User: A leucine near the end of a helix sits at the centre of this site on large ribosomal subunit protein uL18. How does the nanobody meet it?

Target: MKPSPKKLYLQSRKRYFKGITGTSAKLRLSVFRSHKHIYAQLIDDEKAQTLAAASSLNQELRTKRINGLVPKEVAFCVGKNLGRVGANLGIKHAVFDRGNKPYHGRIQRLAEGAREAGLTF

Starting nanobody: QVQLVESGGGVVQPGRSLRLSCAASGFTISDNYMGWYRQAPGKQRELVASILGRSGRIYYADSVKGRFTISRDNSKNTMYLQMNSLKPEDTAVYYCAKINVYPYFDATLVWGQGTQVTVSS

Co-folded model of the target and the binder:
């Protein structure tokens, strides 16, 4: 039985970035950036569970984007929103998982927003 | 209809203990993210402890770690906060909350009415 194409992709990505794993004490702050949107999750890899998530699909942020807020500042707000949800759950420590993307632009701004809301990573 | 009723507050001397209870109706505590918060006079409401979903993962604020214990009794649909070694700084109104977390949306909280805890010599 051979792995599916999606499973092969996930295995390849895991090997390529295998140093970034979260725990219950330090959740994995995983960032995914699409062409139009940015997403972030706090993931407990020990239990395979997402505890919090935020994205630029948020209605308030879509309105601000239409009214001229630039994409990097939308990303900052996404980071703040994630950190605020984390704070409501008691989550203070994370490890940052930017995937294969450089620490720059929207990714960097999201991280800065999460830190402003109280996450340490 | 979701309802949360706190009880067990009171006036105690430093070093003593109290046990707070949060009776829930309209939902199952063990299936949900739950937390204890407190608001001291002139301060913002802050998380004290949380117990999250079926896994039962627990987080504590640094200021109470080692002194407070969050727990739940699923047969009574009740959450508890055992508060040991109480300090004057623990004086606050204590609230239980149901924490609604949705992927890629902001969290919302449902609060109880609060119970006063006063620690004074």
């Amino acid at each position: 039985m051979k792995p599916s194409p999606k499973k092969l992709y996930l295995q390849s990505r895991k090997r390529y970035f295998k140093g970034i794993t979260g725990t219950s004490a330090k959740l994995r702050l995983s960032v995914f950036r699409s062409h139009k949107h940015i997403y972030a999750q706090l993931i407990d890899d020990e239990k395979a569970q997402t505890l919090a998530a935020a994205s630029s699909l948020n209605q308030e942020l879509r309105t601000k984007r239409i009214n001229g807020l630039v994409p990097k500042e939308v990303a900052f707000c996404v980071g703040k929103n994630l950190g605020r949800v984390g704070a409501n759950l008691g989550i203070k420590h994370a490890v940052f998982d930017r995937g294969n993307k450089p620490y720059h632009g929207r990714i960097q701004r999201l991280a800065e927003g999460a830190r402003e809301a109280g996450l340490t990573f | 209809q979701v309802q949360l009723v706190e009880s067990g507050g009171g006036v105690v001397q430093p070093g003593r203990s109290l046990r707070l209870s949060c009776a829930a109706s309209g939902f199952t505590i063990s299936d949900n993210y739950m937390g204890w918060y407190r608001q001291a006079p002139g301060k913002q409401r802050e998380l004290v402890a949380s117990i999250l979903g079926r896994s039962g993962r627990i987080y504590y604020a640094d200021s109470v770690k080692g002194r407070f214990t969050i727990s739940r009794d699923n047969s009574k649909n009740t959450m508890y906060l055992q508060m040991n070694s109480l300090k004057p700084e623990d004086t606050a109104v204590y609230y239980c909350a149901k924490i609604n977390v949705y992927p890629y949306f902001d969290a919302t909280l449902v609060w109880g009415q609060g119970t006063q805890v006063t620690v004074s010599s």

Model: That is target Leu89, surrounded by binder Tyr33, Leu52, Ile99 and Val101. CDR2 also reaches the target loops around Ser24 and Gly90, while CDR3 lies along the target strand containing Ala53. Numbering is sequential along each chain. Every structure and binding effect here is computed, with none measured.

User: What does F105G do in CDR3?

Model: Computed binding goes up sharply. Phe105 only grazes target Ala53, whereas Gly105 forms a backbone-to-backbone hydrogen bond with it, and binder Tyr104 shifts onto target Asn58. Removing the side chain probably lets the loop settle against the strand. This design becomes the parent sequence.

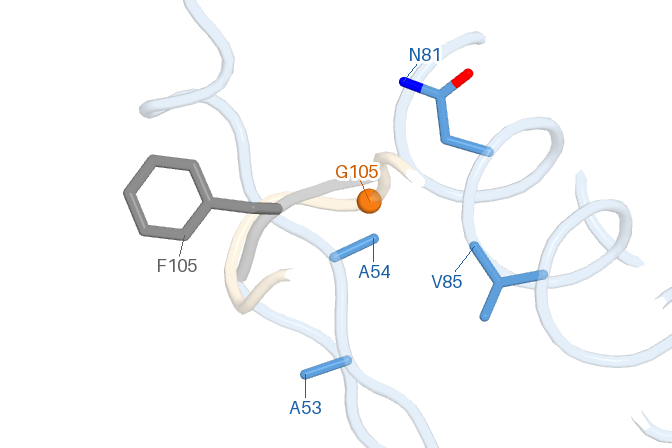
F105G near target Ala53 and Val85, with the old side chain gray, the new residue orange and the target blue. Here and below, any dashes link polar atoms that lie close in one sampled model; the description keeps to bonds found in a majority of the models.

User: What about L52R in CDR2 with P103G in CDR3?

Model: Predicted binding is greatly reduced. Leu52 rests against target Leu89 and Pro103 skims the strand, but the variant cannot be placed reliably. A charge beside that hydrophobic leucine or a looser loop could be responsible. Neither substitution is kept.

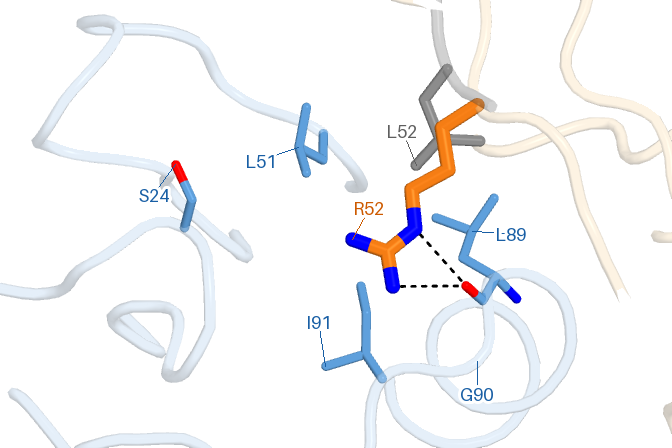
L52R beside target Leu51 and Leu89.

User: And S50V and Y59R in CDR2, with L109P in CDR3?

Model: This is a poorer predicted binder, so the parent sequence stays. Valine lacks the hydroxyl that bonds Ser50 to the backbone of target Leu89. Arg59 adds hydrogen bonds to the target backbone but gives up tyrosine's packing against target Gly90 and Ile91. Position 109 remains peripheral.

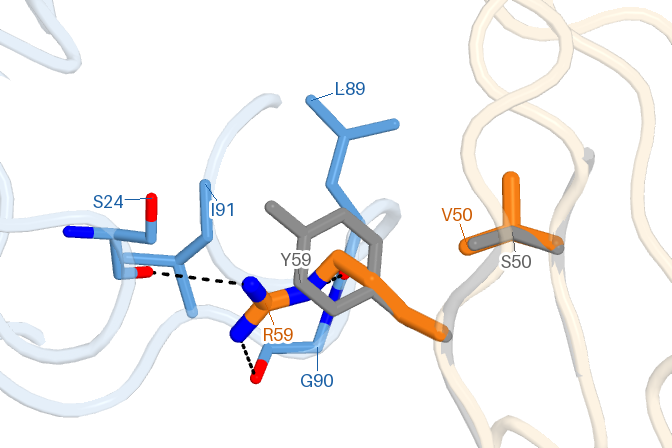
Y59R and S50V near target Ser24, Leu89 and Gly90, with the old binder overlaid on the new pose.

User: How do R57F and Y59W fare in CDR2?

Model: They are predicted to impair binding severely and are dropped. Arg57 and Tyr59 both hydrogen-bond to the backbone of target Ser24. The replacements may suit that polar spot less well, though the variant has no dependable structure to check.

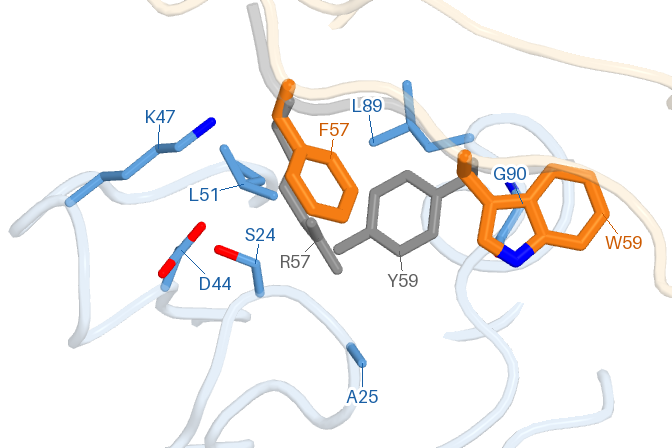
R57F and Y59W near target Ser24, Asp44 and Gly90.

User: What does A107E do in CDR3?

Model: Predicted binding is much reduced, and the parent sequence is unchanged. Ala107 only brushes target Val85 and Asn88. Glutamate packs against the first, hydrogen-bonds to the second and forms a salt bridge with target Arg84. Binder Tyr59 loses its bond to target Ser24, but the contacts do not explain so large a drop.

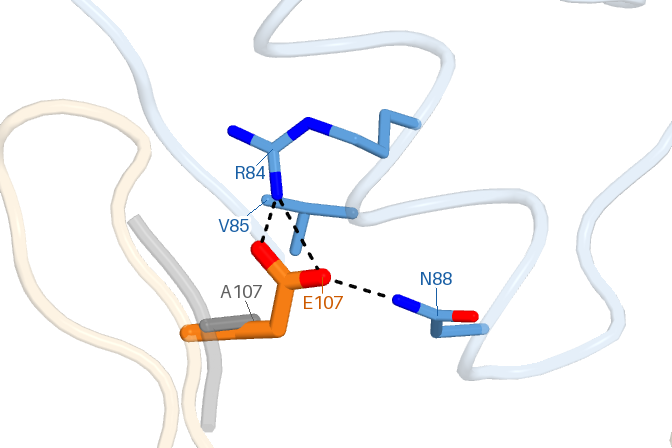
A107E beside target Arg84, Val85 and Asn88.

User: What happens with S50W and Y59L?

Model: Computed binding goes down steeply, leaving the arrangement uncertain and the parent sequence in place. Tryptophan may crowd the space where Ser50 meets target Leu89, and leucine cannot reproduce Tyr59's hydrogen bond to target Ser24.

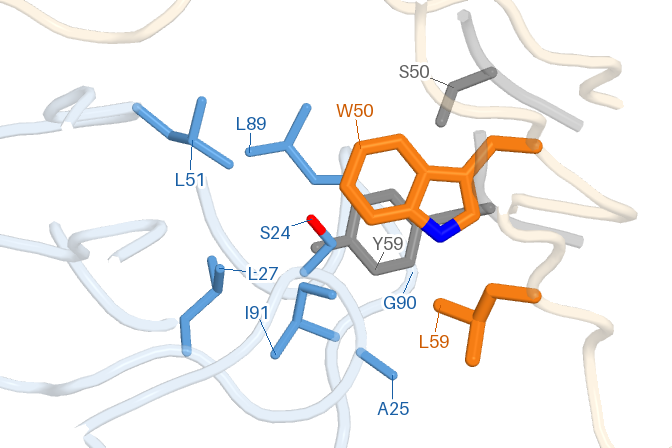
S50W and Y59L near target Ser24, Leu89 and Ile91.

User: And L52K with Y104K?

Model: The pair gives a far poorer predicted binder and is set aside. Leu52 contacts target Leu89, while Tyr104 lies against target Leu57 and Asn58. Charged lysines are plausibly poor replacements for those packing surfaces, although their own contacts cannot be modelled with confidence.

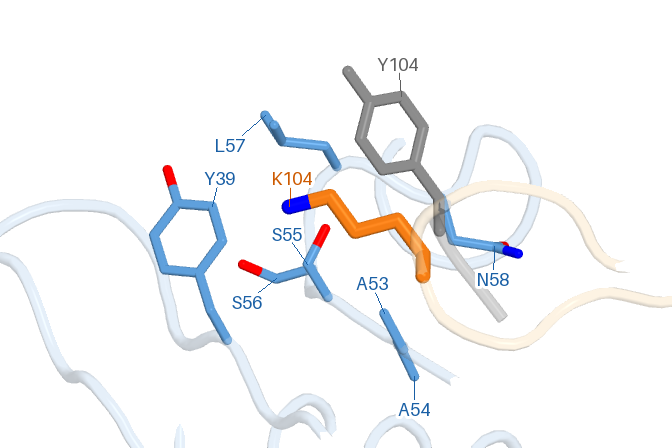
Y104K near target Leu57 and Asn58, with the variant overlaid on the earlier pose.

User: What about V101Q, Y102V and Y104A, all in CDR3?

Model: Together they are predicted to impair binding heavily, so none is retained. No trustworthy complex emerges. Glutamine puts a polar group where Val101 meets target Val85 and Leu89, and alanine removes the ring of Tyr104. Tyr102 has little contact to lose, only grazing target Ala53.

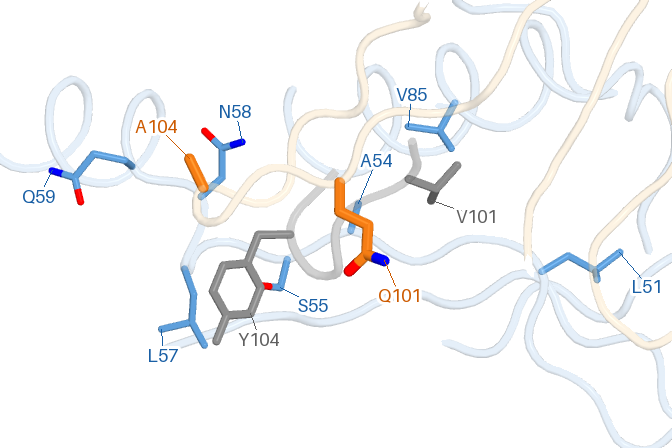
V101Q and Y104A near target Leu57, Asn58 and Val85, with the variant overlaid on the earlier pose.

User: How does CDR2 respond to L52F, S55Y and R57Y?

Model: Computed binding goes down a long way, and the parent sequence stands. The original residues pack against target Leu89 and hydrogen-bond to target Gln49 and Ser24. Three aromatic rings may be too bulky here, but the variant's placement is too uncertain to tell.

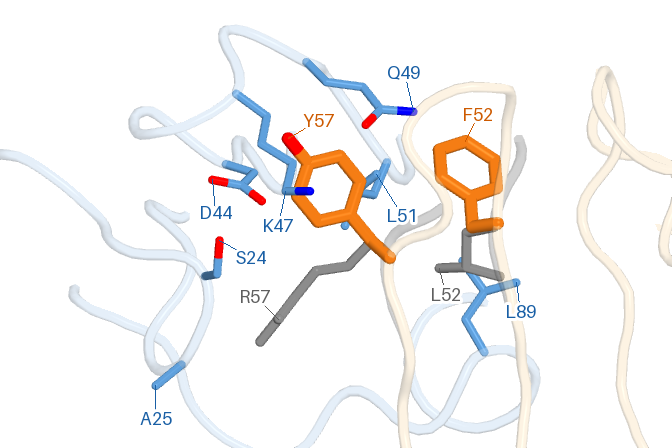
L52F and R57Y near target Ser24, Gln49 and Leu89, with the variant overlaid on the earlier pose.

User: What does Y104A do alone?

Model: Predicted binding is greatly reduced, with no reliable fit to the target. This isolates the Tyr104 side chain, whose packing against target Leu57 and Asn58 probably anchors CDR3. The tyrosine stays.

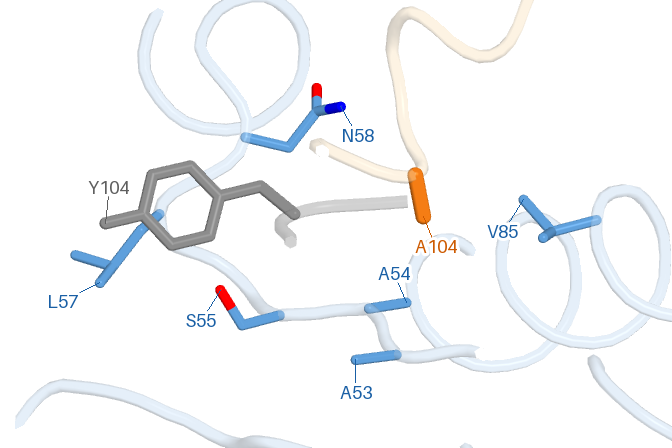
Y104A near target Ser55, Leu57 and Asn58, with the variant overlaid on the earlier pose.

User: And R57H with G105Y?

Model: This design is a poorer predicted binder and is not kept. His57 hydrogen-bonds to target Ser24 and Asp44 and packs more widely than arginine. Tyr105, however, loses glycine's backbone bond to target Ala53, and binder Tyr104 returns to target Tyr39 and Ser55. That resembles the starting arrangement with Phe105, suggesting that a ring here hinders pairing with the strand.

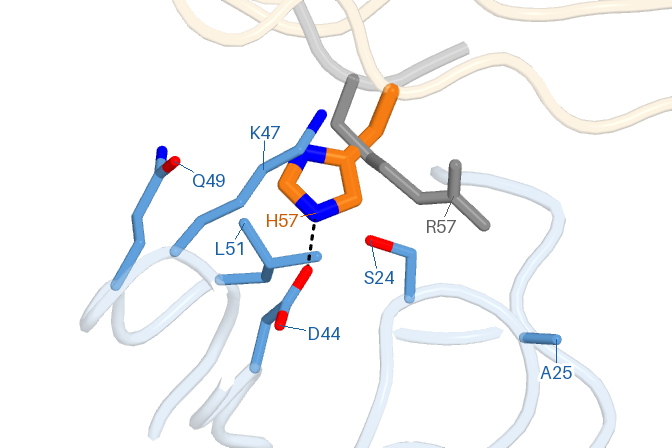
R57H near target Ser24, Asp44 and Lys47.

User: What happens with P103T and D106E in CDR3?

Model: Predicted binding is improved, and both enter the parent sequence. Thr103 makes a backbone-to-backbone hydrogen bond with target Ala54, which proline only skims. Glu106 gives up aspartate's hydrogen bond to target Asn58. Better strand pairing may outweigh that loss, but the two effects are not separated.

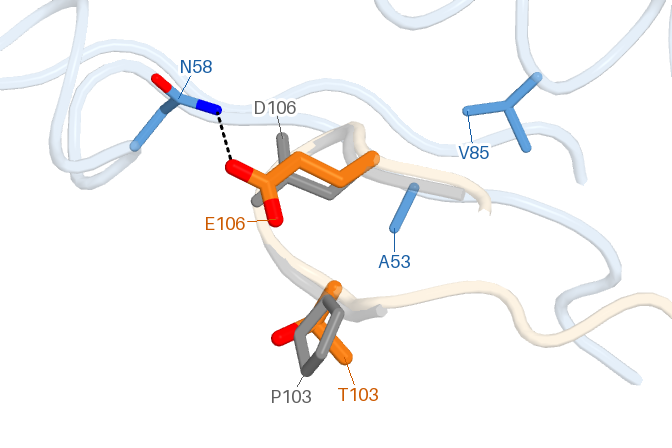
P103T and D106E near target Ala53, Asn58 and Val85.

User: How about S55L, Y59V and G105L?

Model: Computed binding goes down sharply, so all three are dropped. The replaced residues hydrogen-bond to target Gln49, Ser24 and Ala53, respectively. Losing two hydroxyls and adding bulk beside the strand could undo those bonds, though there is no dependable model to confirm it.

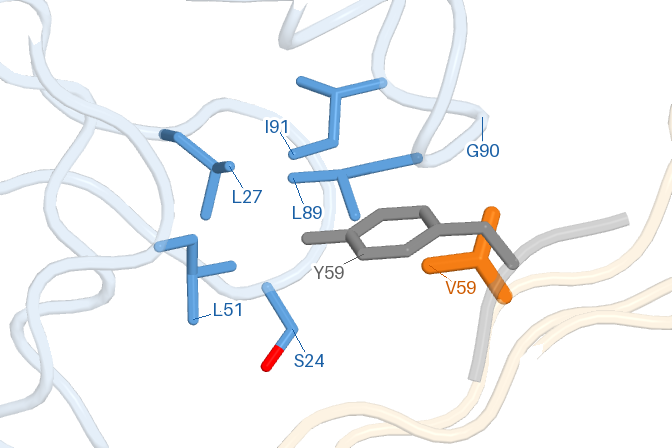
Y59V near target Ser24, Gly90 and Ile91.

User: And L52D with Y104T?

Model: They make a much poorer predicted binder and are not carried forward. Its position on the target is unresolved. Aspartate would bring charge to target Leu89, and threonine is probably too small to cover target Leu57 and Asn58 as tyrosine does.

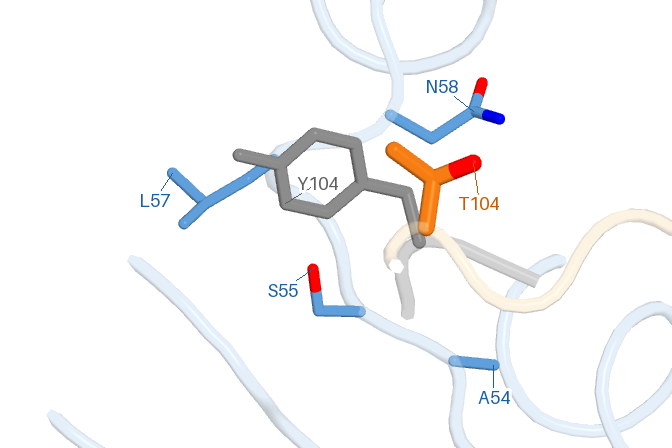
Y104T near target Ser55, Leu57 and Asn58.

User: What about Y33N in CDR1, with T103P and A107E?

Model: These are predicted to improve binding, and the design becomes the parent sequence. Asn33 still touches target Leu89 but loses tyrosine's contacts with target Leu51, while Pro103 gives up the backbone bond to target Ala54. Glu107 again forms a salt bridge with target Arg84 and a hydrogen bond to target Asn88, which also gains a bond from binder Tyr37. Since A107E alone sharply lowers computed binding in an earlier parent sequence, its effect may depend on the surrounding residues. The contacts do not settle which substitution helps.

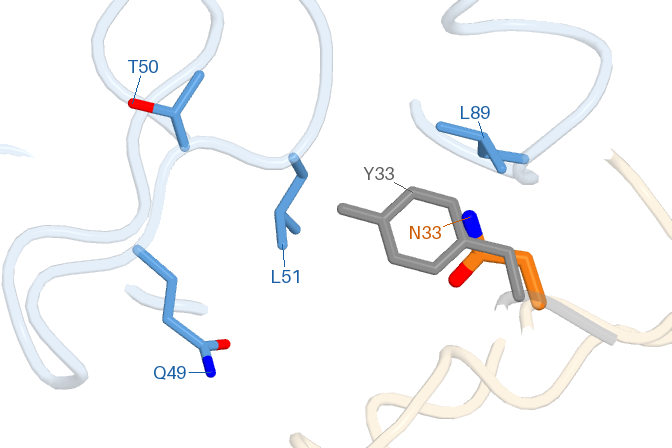
Y33N near target Leu51 and Leu89.

User: What do R57G, Y104R and G105R do?

Model: Predicted binding is severely reduced, and the nanobody moves on the target. Gly57 loses arginine's bonds to the backbone of target Ser24 and Gly90. Neither new arginine holds a consistent contact, so the pairing with target Ala53 and Ser55 and the packing against target Leu57 disappear. None of these substitutions is kept.

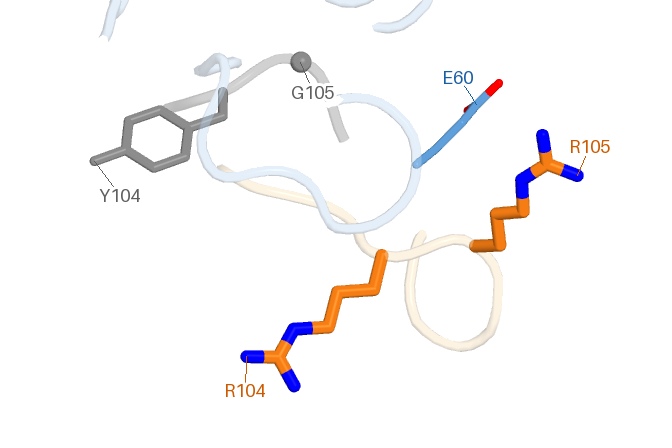
Y104R and G105R near target Glu60, with the old binder overlaid on the new pose.

User: Which design ranks highest overall, and what does this target want from a binder?

Model: The best carries Y33N, F105G, D106E and A107E, with Pro103 restored, and is a far better predicted binder than the start.

Best design: QVQLVESGGGVVQPGRSLRLSCAASGFTISDNNMGWYRQAPGKQRELVASILGRSGRIYYADSVKGRFTISRDNSKNTMYLQMNSLKPEDTAVYYCAKINVYPYGEETLVWGQGTQVTVSS

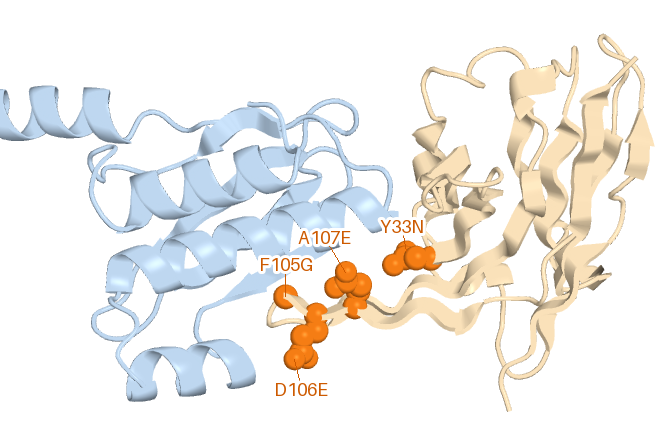
The whole final complex, with the target pale blue, the binder pale orange and the side chains that differ from the start as orange spheres.

The predictions favor a hydrophobic cover for target Leu89 and Val85, supplied by binder Leu52, Ile99 and Val101. Around it, binder Tyr37 and the small, polar Ser50 hydrogen-bond to the end of the target helix, while Arg57 provides hydrogen bonds and Tyr59 an aromatic surface for the neighbouring loops.

Along the target strand, they favor tyrosine at binder position 104 for packing and glycine at 105 for backbone pairing, both supported by single substitutions. Glu107 can pair with target Arg84, but is favored only in the design that also has Asn33 and Glu106.

They disfavor removing the ring at 104. With less certainty, because the substitutions come in groups, they also disfavor charge at 52, large side chains at 105, added aromatic bulk in CDR2, and replacement of Ser50, Arg57 or Tyr59.